# Reading a nanobody interface with a MerR family regulator

One leucine stands out on a helix crowded with charged side chains, offering a binder a nonpolar foothold. It belongs to the target, a MerR family transcriptional regulator from Aeromicrobium, of which the sequence here may be a single domain. The binder is a nanobody of 119 residues. Every structure and every effect on binding comes from a predictive model's assessment of the interface, not from experiment.

Target: MADPHEAAEAEPTPGEGLTWGVSAAADQLGVATSTLRTWDRRYDVGPAFRTTGGHRRYSAADIDRVRRMADLIDAGATPESAARVVLDAVPPVE

Starting nanobody: EVQLVESGGGLVQPGGSLRLSCAASGRTFSFSIMGWFRQAPGQEREFVALIPWSSDVKDYSDSAKGRFTISRDNAKNTVYLQMNSLKPEDTGVYFCAAFSWGGGSQVYWGQGTQVTVSS

Computed backbone of the complex, before any changes:
């Protein structure tokens, strides 16, 4: 059995790969951490996983979905419309 | 390389209809979100309609609801915008866009097609 610290850090299933906390994800996306938290809370656009302490963990697919939401809003979509369409889009399988 | 080519714009009287087409080429759009956007001179670009390529979920701006319909023909790699009950405030250049998945920015724009609603 992995020690408690390592088990908490390995929260995604074996197929999830690397994940990033909210600060690292925000840096990659060029948005504020409060924006990521608001999009997750208000529009359900955020990560499926949290640590035992409740901290958000973004997968690569989560970051791509958030980036599409940001791109749509930058292009002129409302957050509500952007969220509706990004939640229904399926990322490609590589 | 993704290329988007719009067509179907033109001059139409108020109350008239136009159907815009956006033909996509270059690679598969199966996982893209497609959209129509418009821009009038001196105005910010505004969204008109969005449709994910792999879903029948559609969304419209408030100004388009009830008058415009977005659709797609996956066999032809083409997205359409049926515009009914056109008004002078619908005048502008209409752009097709694809918001593709992948690392970095994956947004593709067409060159635009002019729509003019005037008596």

Numbering runs sequentially along each chain, not by an antibody scheme, and all mutations are in the binder. The leucine is target L72, initially contacted by binder I33, L50 and F99. Binder CDR3 lies along the target helix bearing D64, R68 and D71, while CDR2 faces target S81, R84, V85 and D88. The starting nanobody serves as the best design so far until a variant replaces it.

## Variant 1: P52F and S105Y

Q: What happens when CDR2 and CDR3 each receive an aromatic ring, through P52F and S105Y?

A: The pair brings a large predicted loss. Binder P52 rests against target V85, and binder S105 only grazes target R67, R68 and D71. After mutation, the model cannot place the nanobody with confidence. Either ring might crowd the interface, and removing proline could also loosen CDR2.

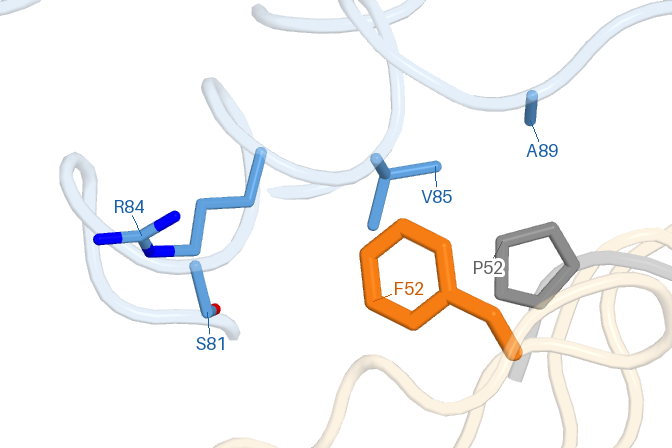
P52F is shown near target S81, R84, V85 and A89, with the old side chain gray, the new one orange and target residues blue. Each close-up shows one of several predicted models, with close polar atoms joined by dashes; only those that persist from model to model count as bonds in the text.

## Variant 2: L50F and D59N

Q: How does CDR2 respond to L50F together with D59N?

A: This variant scores below the best design so far. Binder F50 keeps leucine's contacts with target L72 and V85 but trades target S81 for A77. Binder N59 still hydrogen bonds to target S81, yet as a neutral amide it gives up aspartate's salt bridge to target R84. Either the altered packing or the missing charge could be responsible.

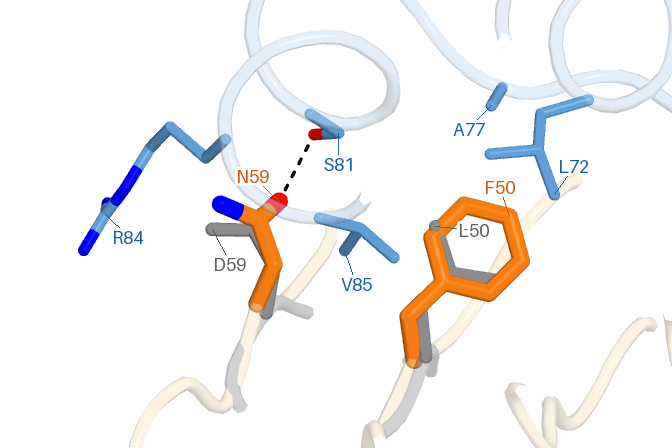
L50F and D59N are shown with target L72, A77, S81, R84 and V85.

## Variant 3: G102T and G104P

Q: What follows from replacing two CDR3 glycines, with G102T and G104P?

A: The score is essentially unchanged, and neither mutation is kept. Binder T102 settles against target D64, which glycine only brushed, while P104 loses glycine's backbone hydrogen bond to target R68. Backbone bonds form instead from binder W101 to target R68 and from binder G103 to target D64 and R68. Binder W101 and I33 lose some packing, so the exchanges may cancel.

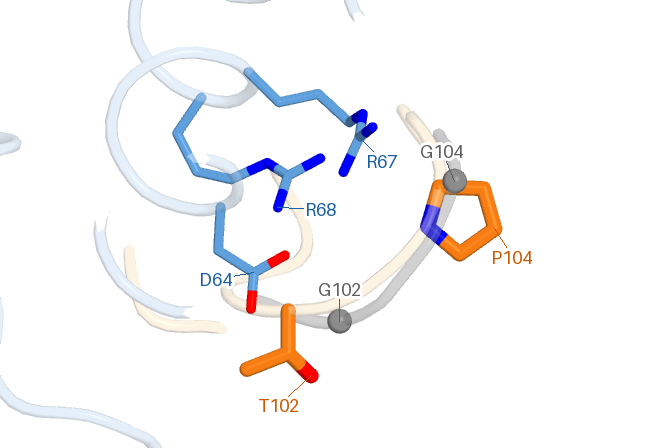
G102T and G104P are shown beside target D64, R67 and R68.

## Variant 4: F99W and G104W

Q: What do the two CDR3 tryptophans of F99W and G104W do?

A: They are predicted to impair binding severely. Binder F99 lies against target D71, L72 and A75, and binder G104 bonds to target R68 through its backbone. With both enlarged, no reliable pose emerges. The indole at 99 may be too broad, or position 104 may lack room for so large a side chain.

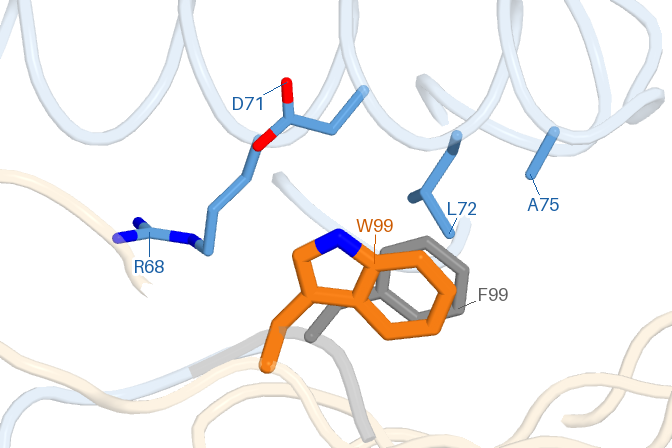
F99W is shown with target R68, D71, L72 and A75.

## Variant 5: L50S and W101N

Q: How does the nanobody fare with L50S in CDR2 and W101N in CDR3?

A: It scores far below the best design so far. Binder L50 covers target L72, S81 and V85, while binder W101 reaches from target D64 and R65 across to A89, P91 and P92. The variant has no dependable placement, plausibly because small polar residues remove nonpolar surface from two parts of the interface at once.

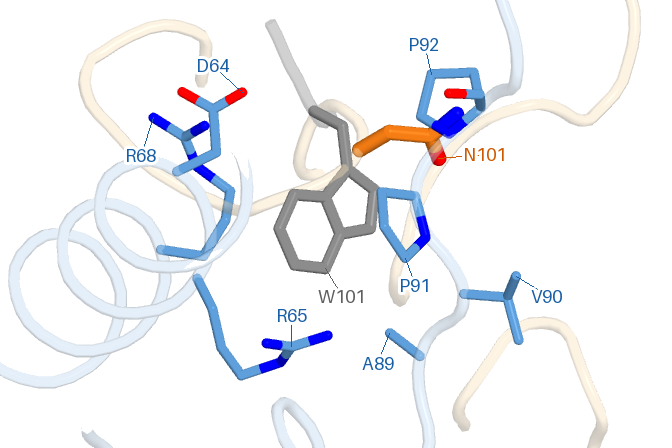
W101N is laid onto the earlier design's pose, among target D64, R65, R68, A89, P91 and P92.

## Variant 6: S54R and F99Y

Q: What is the effect of S54R in CDR2 alongside F99Y in CDR3?

A: The combination is computed to be strongly unfavorable. Binder S54 has only a glancing contact with target V90, whereas binder F99 sits against target D71, L72 and A75. The new complex is too uncertain to inspect. Tyrosine might push a hydroxyl into a snug, largely nonpolar spot, though the long arginine could also interfere.

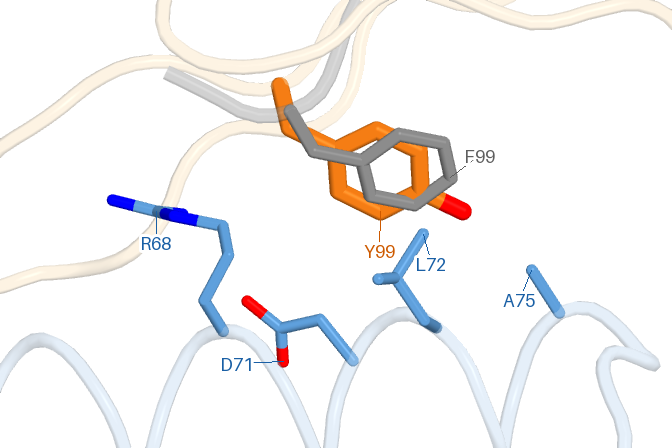
F99Y is shown against target R68, D71, L72 and A75.

## Variant 7: S54P and S105I

Q: What comes of exchanging serines in CDR2 and CDR3, with S54P and S105I?

A: The variant scores about level with the best design so far and is not retained. Binder P54 makes fuller contact with target V90 than serine did, and binder W53 gains a backbone-to-backbone hydrogen bond to that residue. Binder I105 finds no lasting contact, and binder G104 loses its bond to target R68. The changes in the two loops may offset each other.

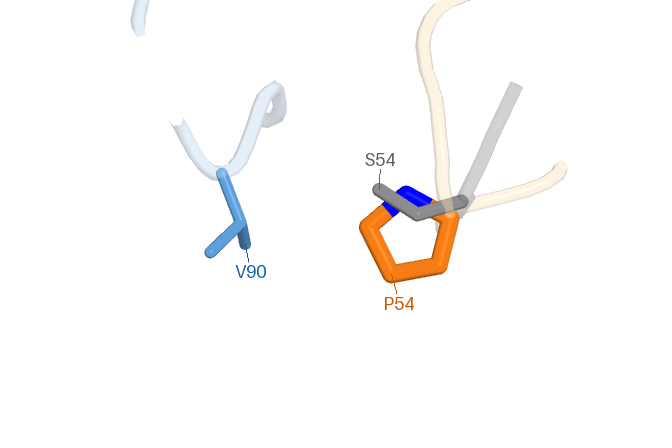
S54P is shown beside target V90.

## Variant 8: S55N and F99Y

Q: What if F99Y is paired with S55N in CDR2?

A: The result is far inferior by the score. Binder S55 merely skims target D88, while binder F99 lies on the L72 patch of the target. Once more the pose is unresolved. Seeing this with two different partner mutations casts suspicion on the tyrosine hydroxyl, although F99Y is not tested alone.

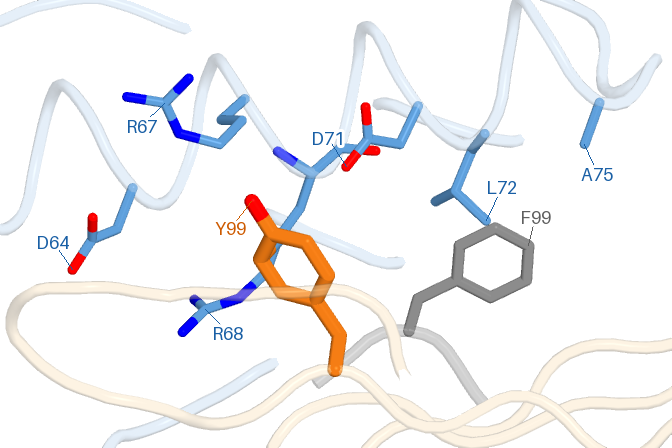
F99Y is shown with target D64, R67, R68, D71, L72 and A75.

## Variant 9: F31V and L50N

Q: Where do F31V in CDR1 and L50N in CDR2 leave the design?

A: They produce a steep predicted loss. Binder F31 lies against target P91 and P92, and binder L50 against target L72, S81 and V85. The model finds no convincing arrangement for the variant. Valine may be too short to reach the prolines, and asparagine would put a polar amide against hydrocarbon side chains.

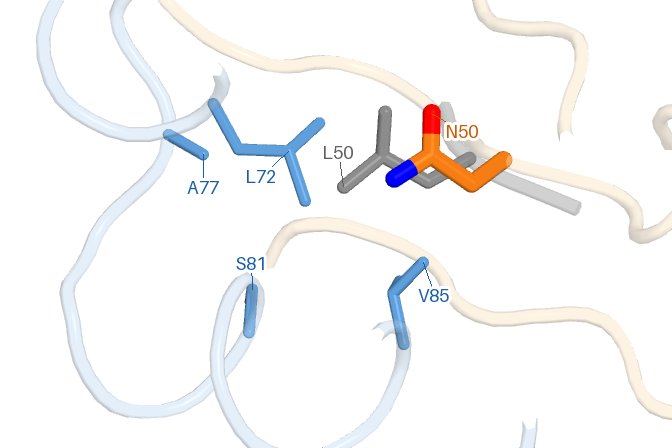
L50N is shown near target L72, A77, S81 and V85.

## Variant 10: I33Q and V107N

Q: How are the amides of I33Q in CDR1 and V107N in CDR3 received?

A: Together they are predicted to impair binding greatly. Binder I33 nestles among target L72, V85, V86 and A89, and binder V107 touches target D71. No trustworthy pose remains. Burying glutamine in a patch with no side chain to hydrogen bond to is a plausible cost, but V107N may contribute.

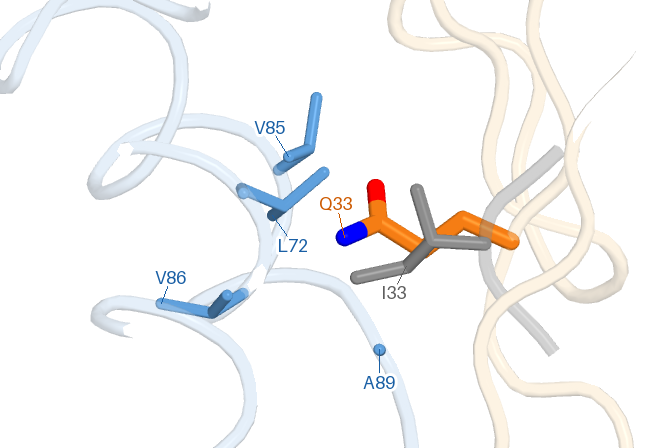
I33Q is laid onto the earlier design's pose, near target L72, V85, V86 and A89.

## Variant 11: V57G and D59P

Q: What happens to the design when CDR2 takes V57G and D59P?

A: The pair is computed to be favorable, and this variant becomes the best design so far. Binder G57 gives up valine's packing against target D88. Binder P59 cannot make aspartate's hydrogen bond to target S81 or its salt bridge to R84, but its ring lies against both residues and reaches target V85.

Elsewhere, binder F31, F37 and R45 gain contacts with target E94, G76 and A75, respectively, while binder I33 leaves target A89 and binder W101 leaves target P92. The nanobody appears to reseat, and broader packing may outweigh the lost polar bonds. Neither mutation can be credited separately.

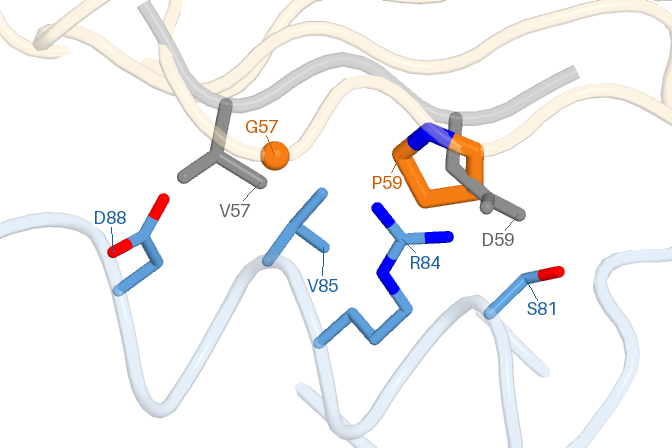
D59P and V57G are shown with target S81, R84, V85 and D88.

## Variant 12: F31I and L50M

Q: What do the nonpolar exchanges F31I in CDR1 and L50M in CDR2 do?

A: They score far below the best design so far. Binder I31 holds none of phenylalanine's contacts with target P91, P92 and E94, and binder W53 also leaves target P91. Binder M50 retains leucine's partners and adds target A77, while binder S55 and G57 gain hydrogen bonds to target D88. These additions apparently fail to offset the looser hold on the target's tail, though methionine may carry its own cost.

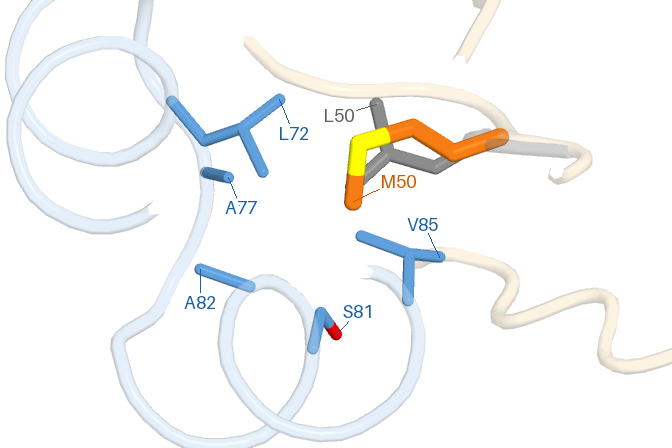
L50M is shown among target L72, A77, S81, A82 and V85.

## Variant 13: W53Y and Q106N

Q: How does the design respond to W53Y in CDR2 and Q106N in CDR3?

A: The variant is superior by the score and becomes the best design so far, with V57G and D59P retained. Binder W53 lay against target P91 and P92, but Y53 has no persistent target contact. Position 106 remains marginal, shifting from target D71 toward R68. These contacts do not explain the predicted gain.

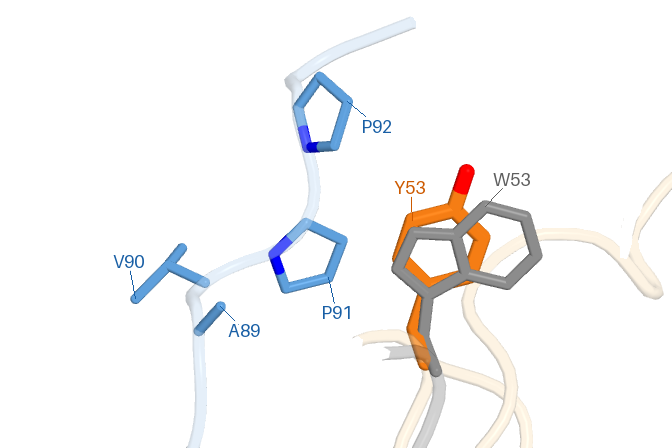
W53Y is shown near target A89, V90, P91 and P92.

## Variant 14: I33V and D56E

Q: What results from the conservative pair I33V in CDR1 and D56E in CDR2?

A: A predicted loss results. Binder V33, one carbon smaller, keeps target V85 but no longer reaches L72 or V86, and binder E56 loses aspartate's faint contact with target D88. Binder P52 comes away from target V85 and D88, and binder S54 loses the hydrogen bond it now makes to D88. Binder W101 gains contacts with target D71 and L72, but these may not make up for an underfilled patch and a looser CDR2.

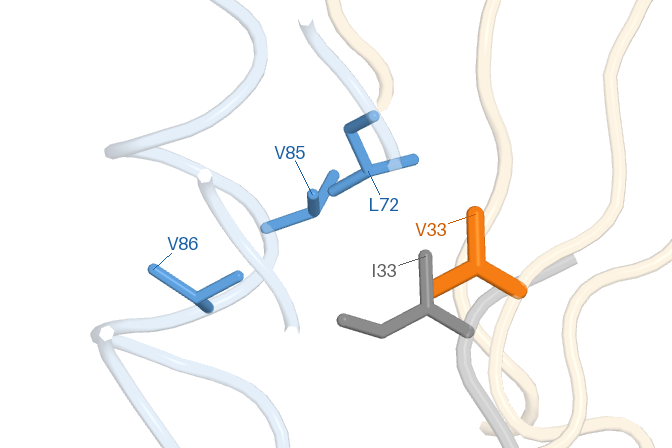
I33V is shown with target L72, V85 and V86.

## Variant 15: S54R and W101N

Q: How do S54R and W101N behave when combined in this background?

A: They are computed to be unfavorable. Binder R54 trades serine's hydrogen bond to target D88 for packing on target V90. Binder N101 hydrogen bonds to target R68 and touches P92, but drops tryptophan's contacts with target D64, R65 and V86. Backbone bonds from binder S100 to target R68 and from binder G102 to target D64 also disappear. The large ring may both cover the target and position its loop.

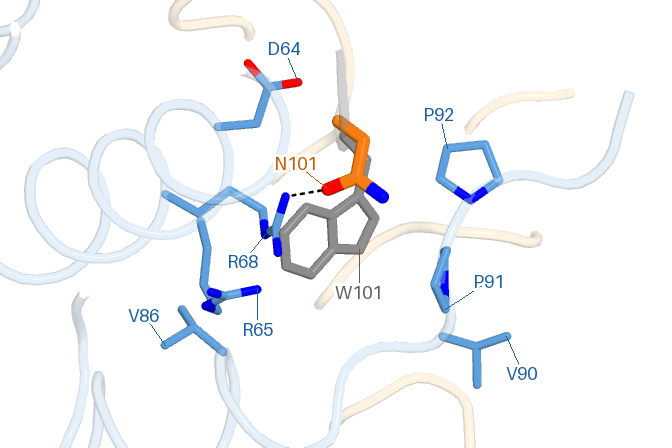
W101N is shown with target D64, R65, R68, V86 and P92.

## Variant 16: F99E and W101F

Q: What is the effect of F99E and W101F, both in CDR3?

A: The variant is far inferior by the score. Binder E99 abandons phenylalanine's packing on target D71, L72 and A75, touching R68 but bringing its negative charge close to D71. Binder F101 keeps target R68 while shifting from D64, R65 and V86 toward V90, P91 and P92. Binder L50 also loses target L72, and binder S100 its bond to target R68. Repulsion and an uncovered leucine are likely contributors.

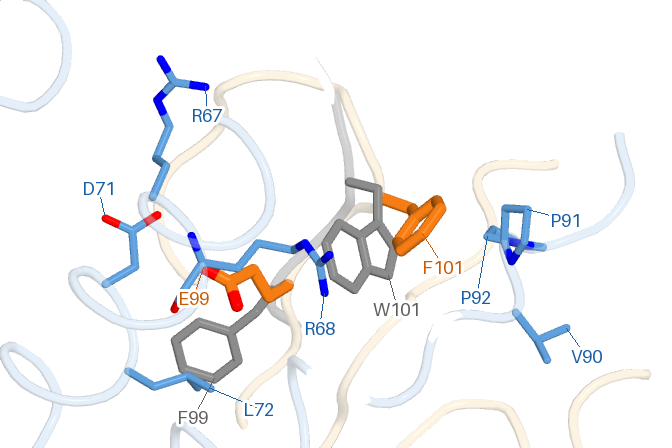
W101F and F99E are shown with target R68, D71, L72, V90, P91 and P92.

## Variant 17: I33R and G104Y

Q: What follows from I33R in CDR1 with G104Y in CDR3?

A: The predicted loss is large. Binder I33 fits against target L72, V85 and V86, and binder G104 now only brushes target R67 and R68. The variant cannot be positioned reliably. Arginine would bring charge into a nonpolar patch, and tyrosine might crowd the loop, as tryptophan may have done at 104.

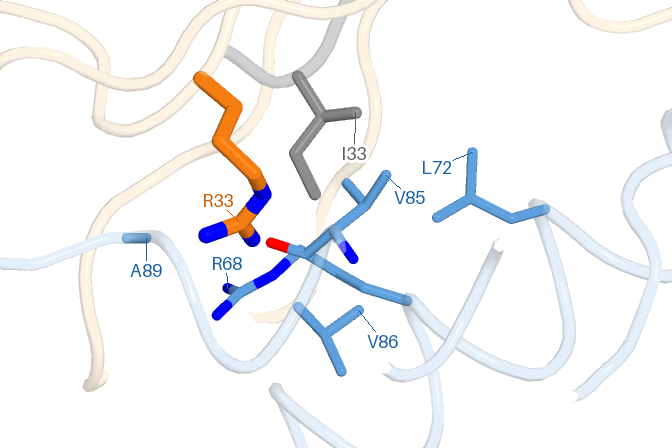
I33R is shown near target R68, L72, V85, V86 and A89.

## Variant 18: D56N and S100T

Q: What do D56N in CDR2 and S100T in CDR3 change?

A: The score hardly moves, so the best design so far stands. Binder N56 stays at the fringe of target D88, and binder T100 preserves the hydrogen bond to target R68, although binder W101 loses target V86. That bond uses the binder's backbone, which may be why an extra methyl group is tolerated.

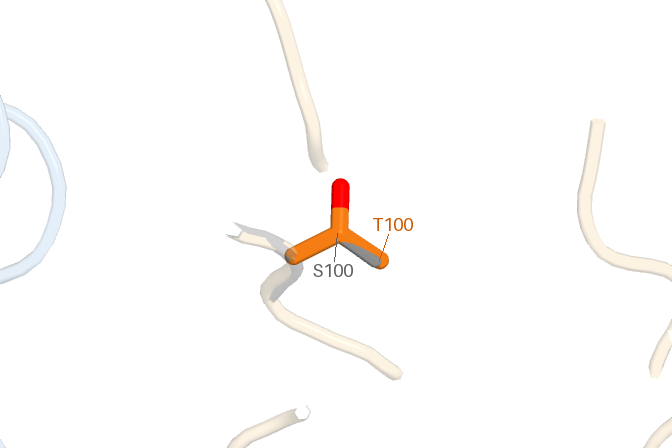
S100T is shown with no target residue close enough to be drawn.

## Variant 19: D56G and P59D

Q: What happens when P59D restores the original aspartate, accompanied by D56G in CDR2?

A: This is predicted to impair binding sharply. Binder D59 regains the hydrogen bond to target S81 and the salt bridge to R84 but loses proline's contact with V85. Binder G56, like aspartate, hardly meets target D88. Binder P52 and S54 lose target D88, and binder W101 loses target V86. Proline may seat the loop better, although the added glycine could itself make CDR2 too flexible.

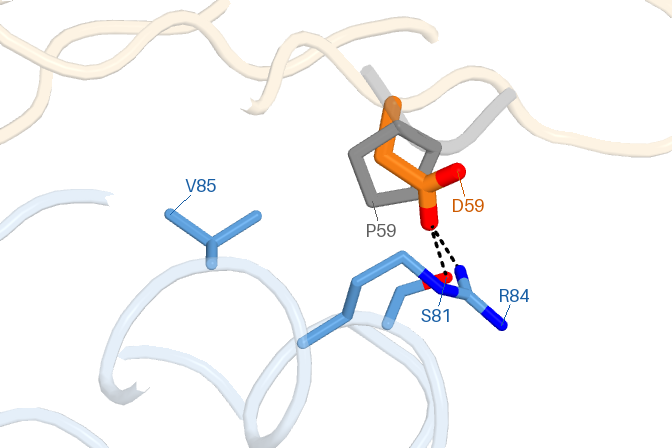
P59D is shown with target S81, R84 and V85.

## What this target wants from a binder

The best design overall is variant 13, carrying W53Y, V57G, D59P and Q106N. It scores far above the starting nanobody, with a moderately confident predicted interface.

Final nanobody: EVQLVESGGGLVQPGGSLRLSCAASGRTFSFSIMGWFRQAPGQEREFVALIPYSSDGKPYSDSAKGRFTISRDNAKNTVYLQMNSLKPEDTGVYFCAAFSWGGGSNVYWGQGTQVTVSS

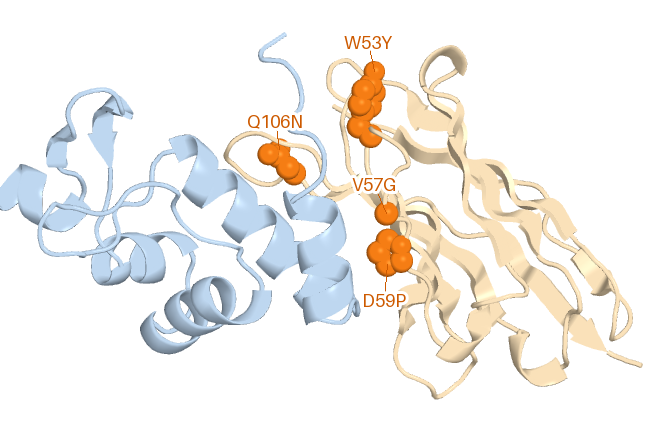
The whole final complex is shown with the target pale blue, the binder pale orange and the side chains that differ from the start as orange spheres.

Because mutations come in pairs, preferences at single positions remain inferences. The predictions favor a closely fitted nonpolar center: binder I33 and L50 over target L72 and V85, and binder F99 over target L72 and A75. Around it, they favor a large aromatic at binder 101 against target D64, R65, R68 and V86, and binder F31 against the target's tail. Framework F37, F47 and W109 cover target A75 and A77 in the model.

In CDR2, they favor P59 with G57 over the original salt-bridging arrangement, while P52 rests on target V85 and S54 hydrogen bonds to target D88. In CDR3, backbone bonds suit target D64 and R68, and position 100 accepts serine or threonine.

The predictions argue against polar or charged residues at binder 33, 50 and 99, especially an acid beside target D71. They also discourage large rings at 104 and smaller side chains at 31, 33 or 101. At the center, the modelled fit appears tight enough that even similar nonpolar replacements deserve caution.